# Shaping a nanobody against a HigA antidote protein

The target is a bacterial addiction module antidote protein of the HigA family, the antitoxin half of a toxin–antitoxin pair. The site is mostly helical, with some loop, and mixes nonpolar and charged side chains.

Target sequence: MSSHQFIPPTHLGEILKEEFLDPIGISQRAFARKIDVPANRINQIVNGKRGITGDTAIRFGLALRTSPEMWLRLQSRYKLEKAQDESDPDLDKKITPVTT

Starting nanobody: DVQLVESGGGLVQPGGSLRLSCAASGFTHSYFALGWFRQAPGKEREFIGAIIIAIDYPYYADSEQGRFTISRDNSKNTLYLQMNSLRPEDTAVYYCAKFPLHFFLNFNVDAIDYWGQGTLVTVSS

Structure prediction before any mutation:
């Protein structure tokens, strides 16, 4: 088993839907209106087809009483874990630290 | 089954320090928070802070004044609360809890399903 084998990564959109929108009982369309963004953007984020910008993270933070940084870190964690799952398992042998 | 066990409470003098531990187990995923609450005599449980496990992100109550630090041992699923510059008003039972991320919408303590039994901290000369 490669040292990069982890639990499958979770896109922030899944967390948005399952931990916030569904428990509140608010639709994606209503949420999009609440934060003044196109409904299609929220749909794409929820389906894992689109990431977020700092502006979108701020809007999520205001609406959901969370820090914008939380949302950006969820995205960064997802991107890293996905890259690790897809990467060459010997990459750490091919790329070595720079020397001083 | 989720288990949360606090330890490290005790008597400490004003200005002192104390580190609380919460041994946590029984999780099936990482999309939740582990956090610290306290309840002083005659008061409601008060949120202190938490770590969002999936991203090791600390989140502190707005009322936190920088004297308390939350950390986690990556290898042991142990949550810590480092308390410095303790004052008599910090006297309370301190609780570890596991809760969903939607807690941050309204800080509704009554919606939290998983609590430890608590550890008493007494700050007194």
């Amino acid at each position: 088993m490669s040292s990069h084998q982890f639990i499958p990564p979770t896109h922030l959109g899944e967390i948005l839907k399952e931990e916030f929108l569904d428990p509140i009982g608010i639709s994606q369309r209503a949420f999009a209106r609440k934060i003044d963004v196109p409904a299609n953007r929220i749909n794409q984020i929820v389906n894992g087809k689109r990431g977020i910008t700092g502006d979108t993270a701020i809007r999520f933070g205001l609406a959901l009483r969370t820090s914008p940084e939380m949302w950006l870190r969820l995205q960064s964690r997802y991107k890293l874990e996905k890259a690790q799952d897809e990467s060459d398992p010997d990459l750490d042998k091919k790329i070595t630290p720079v020397t001083t | 089954d989720v288990q949360l066990v606090e330890s490290g409470g005790g008597l400490v003098q004003p200005g002192g320090s104390l580190r609380l531990s919460c041994a946590a187990s029984g999780f099936t995923h990482s999309y939740f928070a582990l956090g610290w609450f306290r309840q002083a005599p005659g008061k409601e449980r008060e949120f202190i802070g938490a770590i969002i496990i999936a991203i090791d992100y600390p989140y502190y109550a707005d009322s936190e004044q920088g004297r308390f630090t939350i950390s986690r041992d990556n290898s042991k699923n142990t949550l810590y609360l480092q308390m410095n510059s303790l004052r008599p008003e910090d006297t309370a039972v301190y609780y570890c809890a596991k809760f969903p991320l939607h807690f941050f919408l309204n800080f509704n303590v009554d919606a939290i399903d998983y609590w430890g039994q608590g550890t008493l901290v007494t700050v007194s000369s």

Residues are numbered sequentially along each chain, not by an antibody scheme. At the start, the binder's CDR1 loop rests on target Thr10 and Ile15, CDR2 meets the stretch from target Ser67 to Arg77, and CDR3 covers target Glu19, Phe20, Pro23, Ile24 and Leu64.

Each round makes one or more swaps in the best design so far and is judged against it. All structures and outcomes here are computed, with no laboratory measurement behind any verdict.

## Ile55 to Val

Is swapping Ile55 to Val in CDR2 likely to harm binding? No, it is predicted to be neutral, and Ile55 stays.

The isoleucine lies against target Met70, Arg73 and Leu74. Valine, one carbon smaller, loses Met70 but keeps the others, including a backbone hydrogen bond to Arg73. Binder Tyr31 now reaches target Leu74 and the backbone of binder Asp56 bonds to Arg73, which may offset the loss.

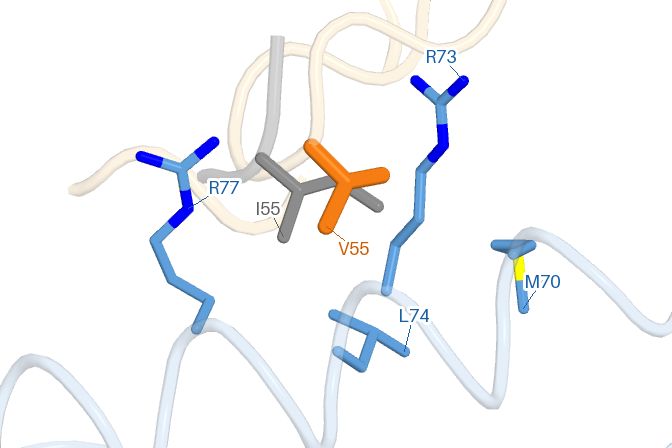
Ile55 to Val, with the old side chain in gray, the new one in orange, and target Met70, Arg73, Leu74 and Arg77 in blue. Only one of the repeated predictions is pictured each time, with dashes for its possible hydrogen bonds; some don't hold up in repeat predictions, and the text doesn't count them.

## Tyr57 to Phe and Phe107 to Arg

What verdict would you give Tyr57 to Phe in CDR2 with Phe107 to Arg in CDR3? Very favourable: predicted binding rises sharply, and both swaps are kept.

Without its hydroxyl, ring 57 gives up hydrogen bonds to target Ser67 and Glu69, but its packing spreads from Glu69 and Arg73 to include Ser67 and Met70. Phe107 has no stable contact, while Arg107 sits near target Arg65, a like charge that would normally repel it. Binder Leu105 trades target Phe20 for Arg65, and binder Leu101 loses its backbone bond to target Glu19. A better-seated ring is a plausible cause, though neither swap is tested alone.

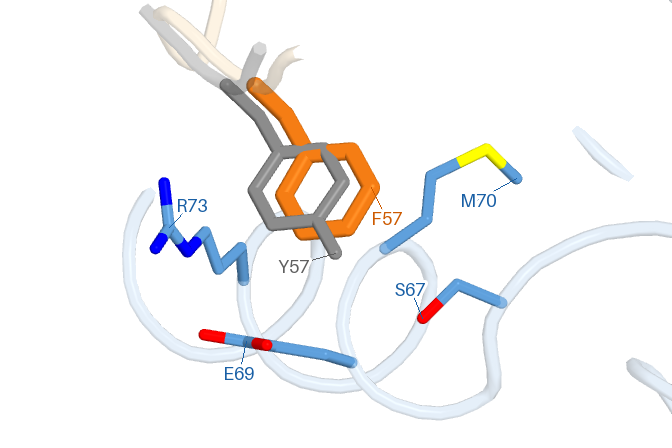
Tyr57 to Phe beside target Ser67, Glu69, Met70 and Arg73.

## Tyr59 to Ile

Does Tyr59 to Ile in CDR2 weaken or strengthen the binder's grip? It weakens the predicted grip, so Tyr59 stays.

In the best design so far, this tyrosine lies across target Thr66, Ser67 and Met70 and hydrogen-bonds to the Ser67 backbone. Isoleucine makes no lasting contact, probably because it is shorter and has no polar group to offer.

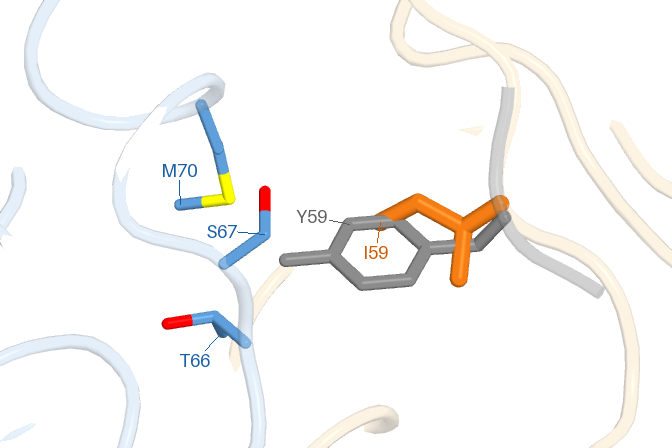
Tyr59 to Ile beside target Thr66, Ser67 and Met70.

## Phe57 to Gln and Pro100 to His

Is Phe57 to Gln, together with Pro100 to His in CDR3, likely to be harmful? Yes, binding is predicted to suffer, and the pair is dropped.

Glutamine replaces the ring's broad packing with a hydrogen bond and contact to target Arg73 alone. Binder Tyr59 also loses its hold on target Thr66 and Ser67. His100 hydrogen-bonds to target Glu19, which proline only grazes, and binder Tyr31 and Leu101 gain contacts there too. These additions apparently fail to repay the losses in CDR2.

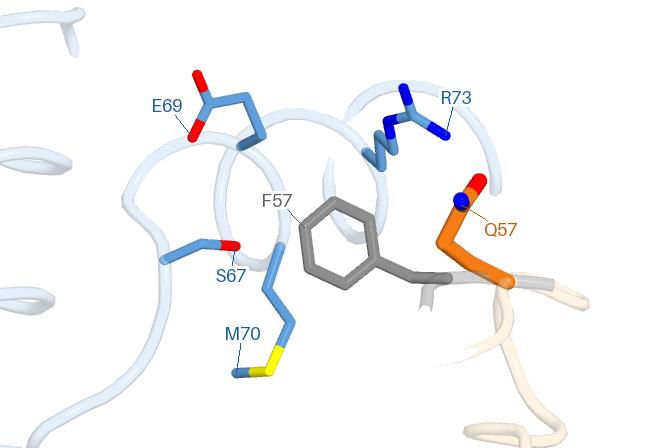
Phe57 to Gln beside target Ser67, Glu69, Met70 and Arg73.

## Phe57 to His and Leu105 to Tyr

How would you judge Phe57 to His with Leu105 to Tyr in CDR3? Neutral: computed binding is flat, and neither is adopted.

Histidine touches only target Arg73, and binder Tyr59 loses target Thr66 and its bond to Ser67. Tyr105 repeats leucine's contacts with target Ile24, Leu64 and Arg65, while binder Leu101 regains its backbone bond to target Glu19. The contacts do not clearly explain why the CDR2 losses cost so little here.

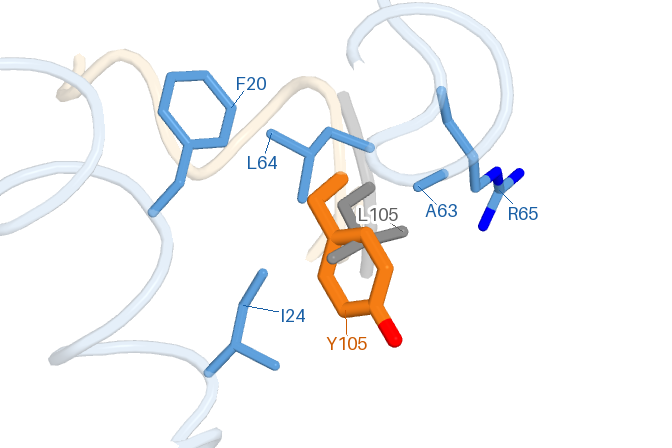
Leu105 to Tyr beside target Phe20, Ile24, Leu64 and Arg65.

## Asp56 to Lys

Would Asp56 to Lys in CDR2 loosen or tighten the grip? It loosens the modelled grip, and Asp56 remains.

The aspartate's backbone hydrogen-bonds to target Arg73, whereas lysine hardly brushes that residue. The swap also turns a negative charge positive in a loop facing target Arg73 and Arg77, so longer-range repulsion may contribute.

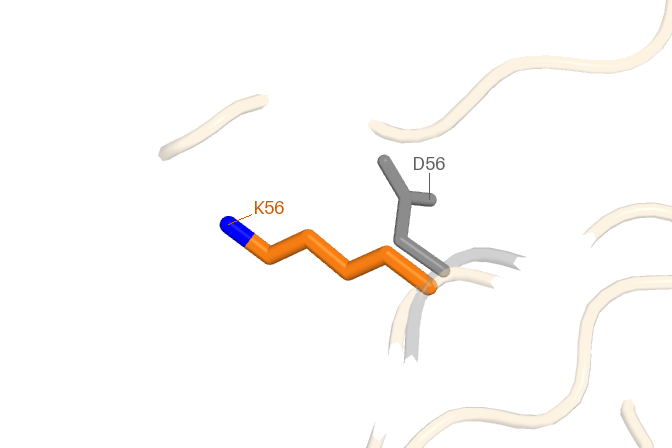
Asp56 to Lys, with no target residue near enough to be drawn.

## Ile55 to Val alongside Phe57

With Phe57 in place, is Ile55 to Val likely to hurt binding? No, the prediction is about the same, and isoleucine is retained.

Here Ile55 rests on target Arg73, Leu74 and Arg77. Valine lets go of Arg77 but adds a backbone hydrogen bond to Arg73, seemingly an even trade.

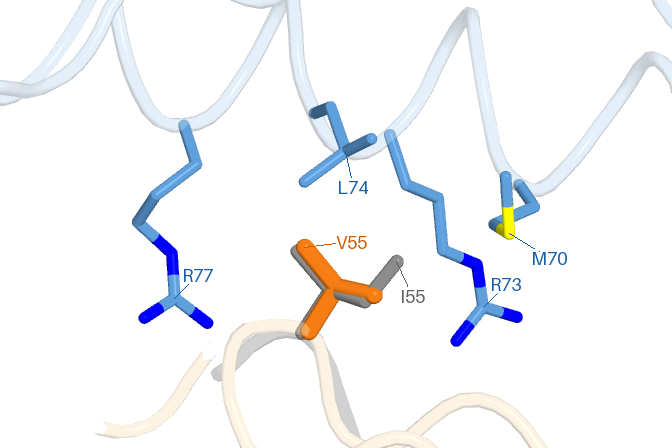
Ile55 to Val beside target Met70, Arg73, Leu74 and Arg77.

## Ala54 to Gln

What verdict does Ala54 to Gln in CDR2 earn? A favourable one: predicted binding goes up, and Gln54 is carried forward.

Both residues bond to target Arg77 through their backbone, and the longer side chain adds no contact of its own. Neighbouring binder Ile55 gains a backbone bond to target Arg73, so the benefit may come indirectly from how the loop sits.

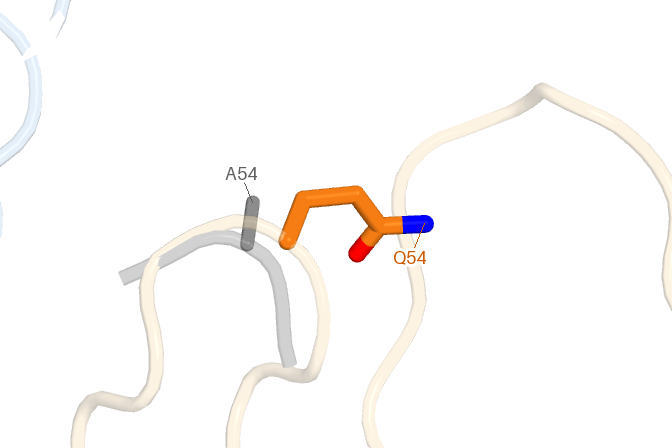
Ala54 to Gln, with no target residue close enough to appear.

## Leu105 to Val

Does Leu105 to Val weaken or strengthen the hold on the target? It is predicted to strengthen it, and Val105 joins the best design so far.

Valine keeps target Ile24, Leu64 and the backbone bond to Arg65, while exchanging packing against Arg65 for Phe20. Binder His102 gains a backbone-to-backbone hydrogen bond with target Glu19. The compact side chain may let CDR3 settle better on this nonpolar patch.

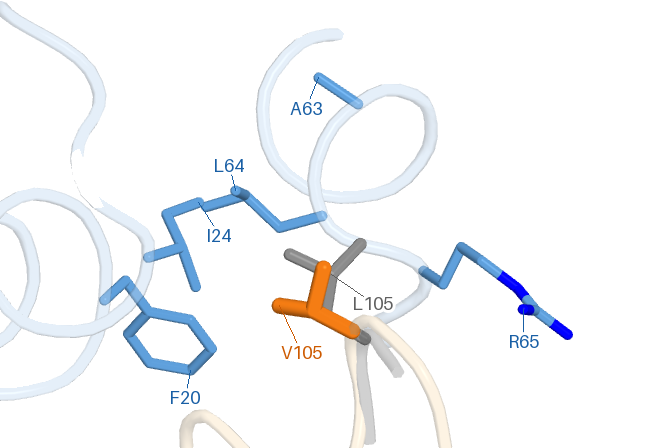
Leu105 to Val beside target Phe20, Ile24, Leu64 and Arg65.

## Tyr31 to Arg and Gln54 to Ile

Is Tyr31 to Arg in CDR1, with Gln54 to Ile, likely to harm binding? No, the pair is predicted to help, and both are kept.

Tyrosine touches target Thr10, Ile15 and Leu74. Arginine stays on Ile15 and forms salt bridges with target Glu14, Glu18 and Glu19, an acidic cluster suited to its charge. Ile54 picks up Thr10 and preserves the backbone bond to target Arg77.

Elsewhere, binder Ile55 regains target Met70 but loses Arg77 and its bond to Arg73. Binder Phe104 and Arg107 settle against target Thr66 and Arg65 respectively, and binder His29 leaves target Ile7. The gain cannot be assigned to either swap alone.

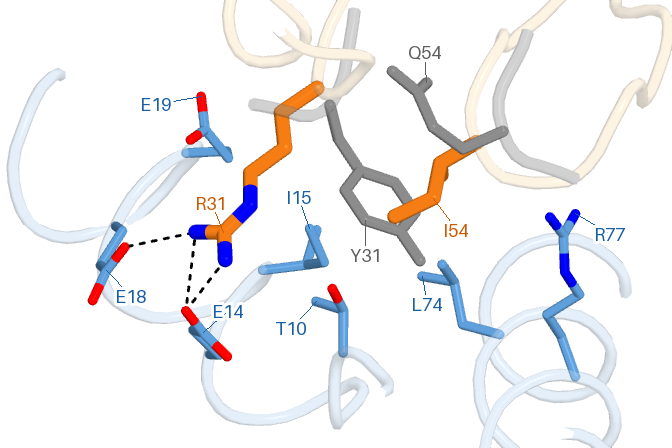
Tyr31 to Arg and Gln54 to Ile among target Thr10, Glu14, Ile15, Glu18, Glu19, Leu74 and Arg77.

## Ile55 to Val and Asn106 to Thr

How would you rate Ile55 to Val with Asn106 to Thr in CDR3? Neutral: expected binding is level, and neither is kept.

Valine again loses target Met70, while binder Ile54 reaches target Leu74. Asn106 only skims target Arg65 and threonine has no stable contact, so little seems at stake there. Binder Tyr59 shifts its packing from target Ser67 to Arg65, and binder Val105 loses its backbone bond to that arginine.

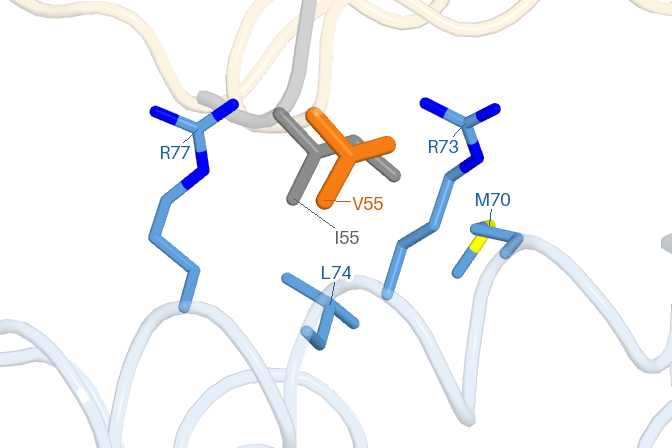
Ile55 to Val near target Met70, Arg73, Leu74 and Arg77.

## Arg31 to Tyr and Phe57 to His

Do Arg31 to Tyr and Phe57 to His weaken or strengthen the grip? Together they weaken the computed grip, and both are discarded.

Tyrosine hydrogen-bonds to target Thr10 and touches Ile15 and Glu19, but the salt bridges vanish. Histidine bonds to target Arg73 while losing the phenylalanine's contact with Glu69, and binder Tyr59 comes off target Thr66. Either swap could contribute to the decline.

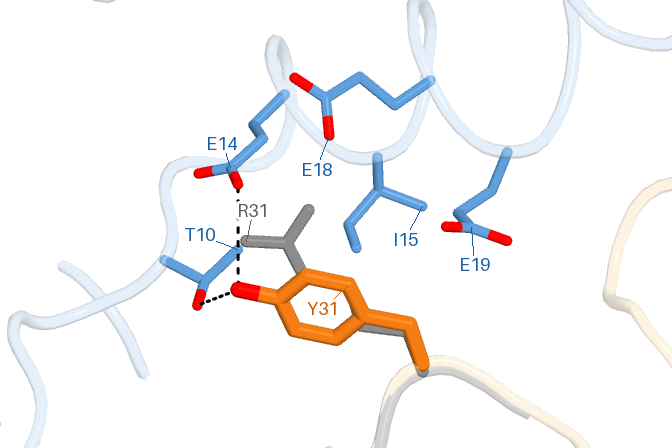
Arg31 to Tyr beside target Thr10, Glu14, Ile15, Glu18 and Glu19.

## Phe57 to Ile and Leu101 to His

Is Phe57 to Ile, with Leu101 to His in CDR3, likely to be harmful? Yes, predicted binding falls steeply, and the pair is rejected.

Isoleucine keeps target Arg73 but loses Glu69. His101 touches target Glu19 and Phe20 just as leucine does. Such modest contact changes do not explain so large a drop, though losing a flat ring at 57 or placing a polar group against Phe20 could matter.

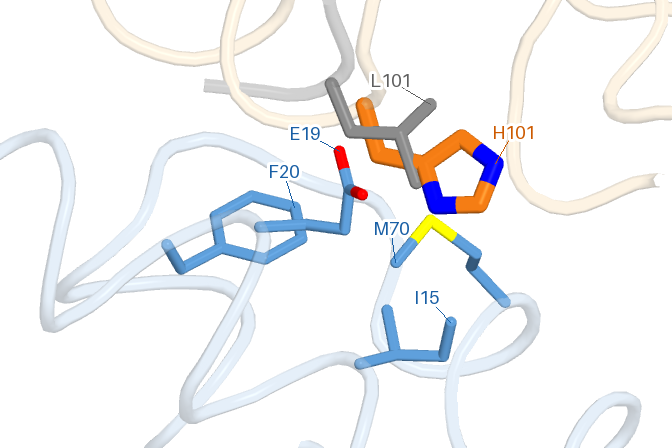
Leu101 to His beside target Ile15, Glu19, Phe20 and Met70.

## Arg31 to His and Ile55 to Val

What verdict would you give Arg31 to His with Ile55 to Val? Neutral: modelled binding holds steady, and the best design so far stands.

Histidine stays against target Ile15 and Glu19 without any salt bridge. Valine exchanges target Met70 for a backbone bond to Arg73. Binder Ile54, Asp56 and Phe57 gain contacts with target Leu74, Arg73 and Ser67 respectively, while binder Phe104 loses target Thr66. Either the gains compensate, or the salt bridges matter less than they appear to.

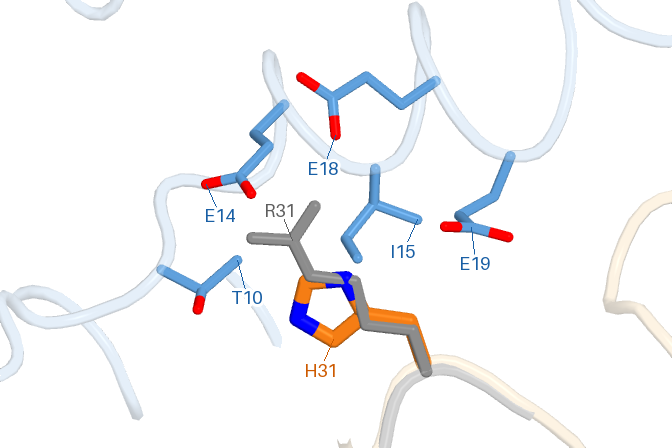
Arg31 to His beside target Thr10, Glu14, Ile15, Glu18 and Glu19.

## Ile55 to Leu and Tyr59 to Gln

Do Ile55 to Leu and Tyr59 to Gln loosen or tighten the grip? Neither: the predicted grip is essentially unchanged, and they are not adopted.

Leucine matches isoleucine's contacts with target Met70, Arg73 and Leu74, and binder Phe57 gains Met70. Like tyrosine, Gln59 touches target Thr66 and bonds to the Arg65 backbone, and it replaces packing on Ser67 with a bond to that backbone too. Set beside the earlier isoleucine at 59, this suggests that reach and hydrogen bonding matter more there than a ring.

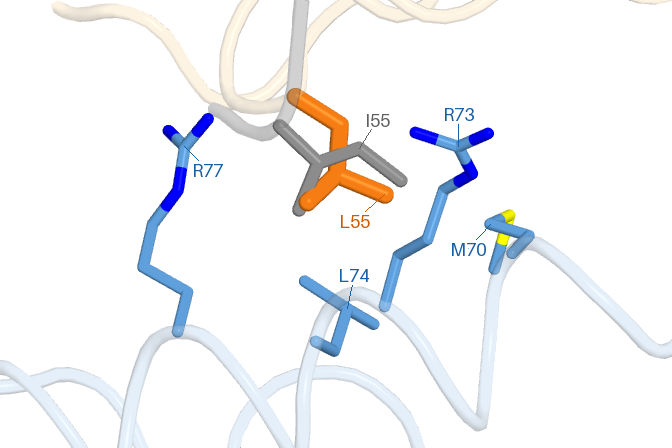
Ile55 to Leu beside target Met70, Arg73, Leu74 and Arg77.

## Ile55 to Val alongside Ile54

With Ile54 next door, is Ile55 to Val alone likely to harm binding? No, it is predicted to be neutral, and Ile55 stays.

Valine holds target Arg73 and Leu74 but not Met70, and binder Ile54 moves from target Thr10 to Leu74. Reaching Met70 from position 55 appears dispensable.

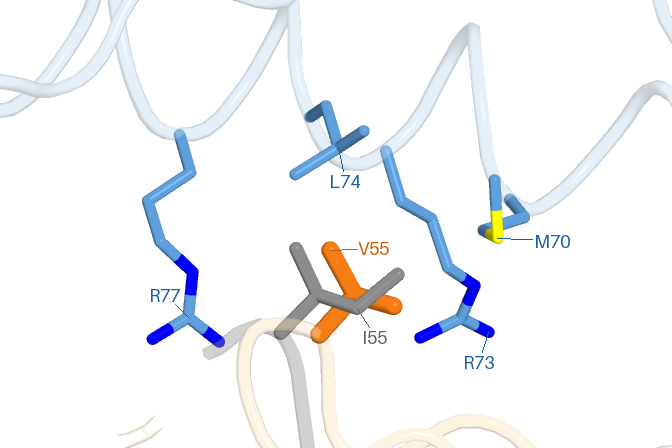
Ile55 to Val with target Met70, Arg73, Leu74 and Arg77.

## What this target wants from a binder

The best design overall carries Tyr31 to Arg, Ala54 to Ile, Tyr57 to Phe, Leu105 to Val and Phe107 to Arg. It is predicted to bind far better than the start, with a confidently modelled interface.

Final nanobody: DVQLVESGGGLVQPGGSLRLSCAASGFTHSRFALGWFRQAPGKEREFIGAIIIIIDFPYYADSEQGRFTISRDNSKNTLYLQMNSLRPEDTAVYYCAKFPLHFFVNRNVDAIDYWGQGTLVTVSS

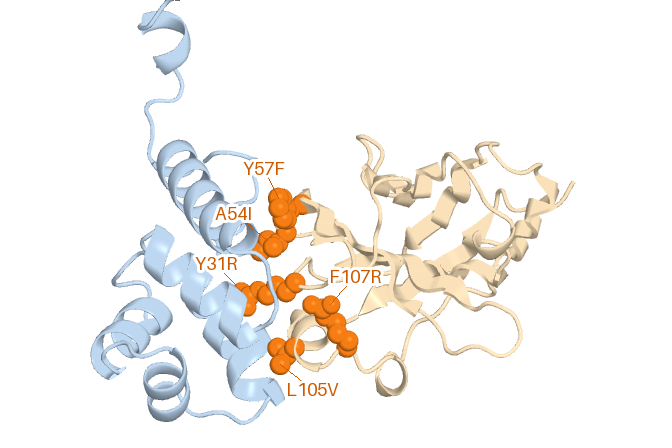
The whole final complex, with the target in pale blue, the binder in pale orange and side chains that differ from the start as orange spheres.

In CDR1, the predictions favour arginine at 31 facing target Glu14, Glu18 and Glu19, although histidine is tolerated in one pairing. In CDR2, they favour a backbone bond from 54 to target Arg77, an aliphatic residue at 55 against target Arg73 and Leu74, and a long hydrogen-bonding side chain at 59 for the target's Arg65 to Ser67 loop. Phenylalanine is the best-supported choice at 57, though every comparison there involves another swap.

In CDR3, they favour leucine at 101 and a small nonpolar valine at 105, covering target Phe20, Ile24 and Leu64. Binder Ile52, His102, Phe104 and Arg107 complete the interface, with their individual worth untested.

The predictions argue against lysine at 56, isoleucine at 59, and the pairings of Gln57 with His100 and Ile57 with His101. Added hydrogen bonds do not reliably improve predicted binding when packing is lost along the way.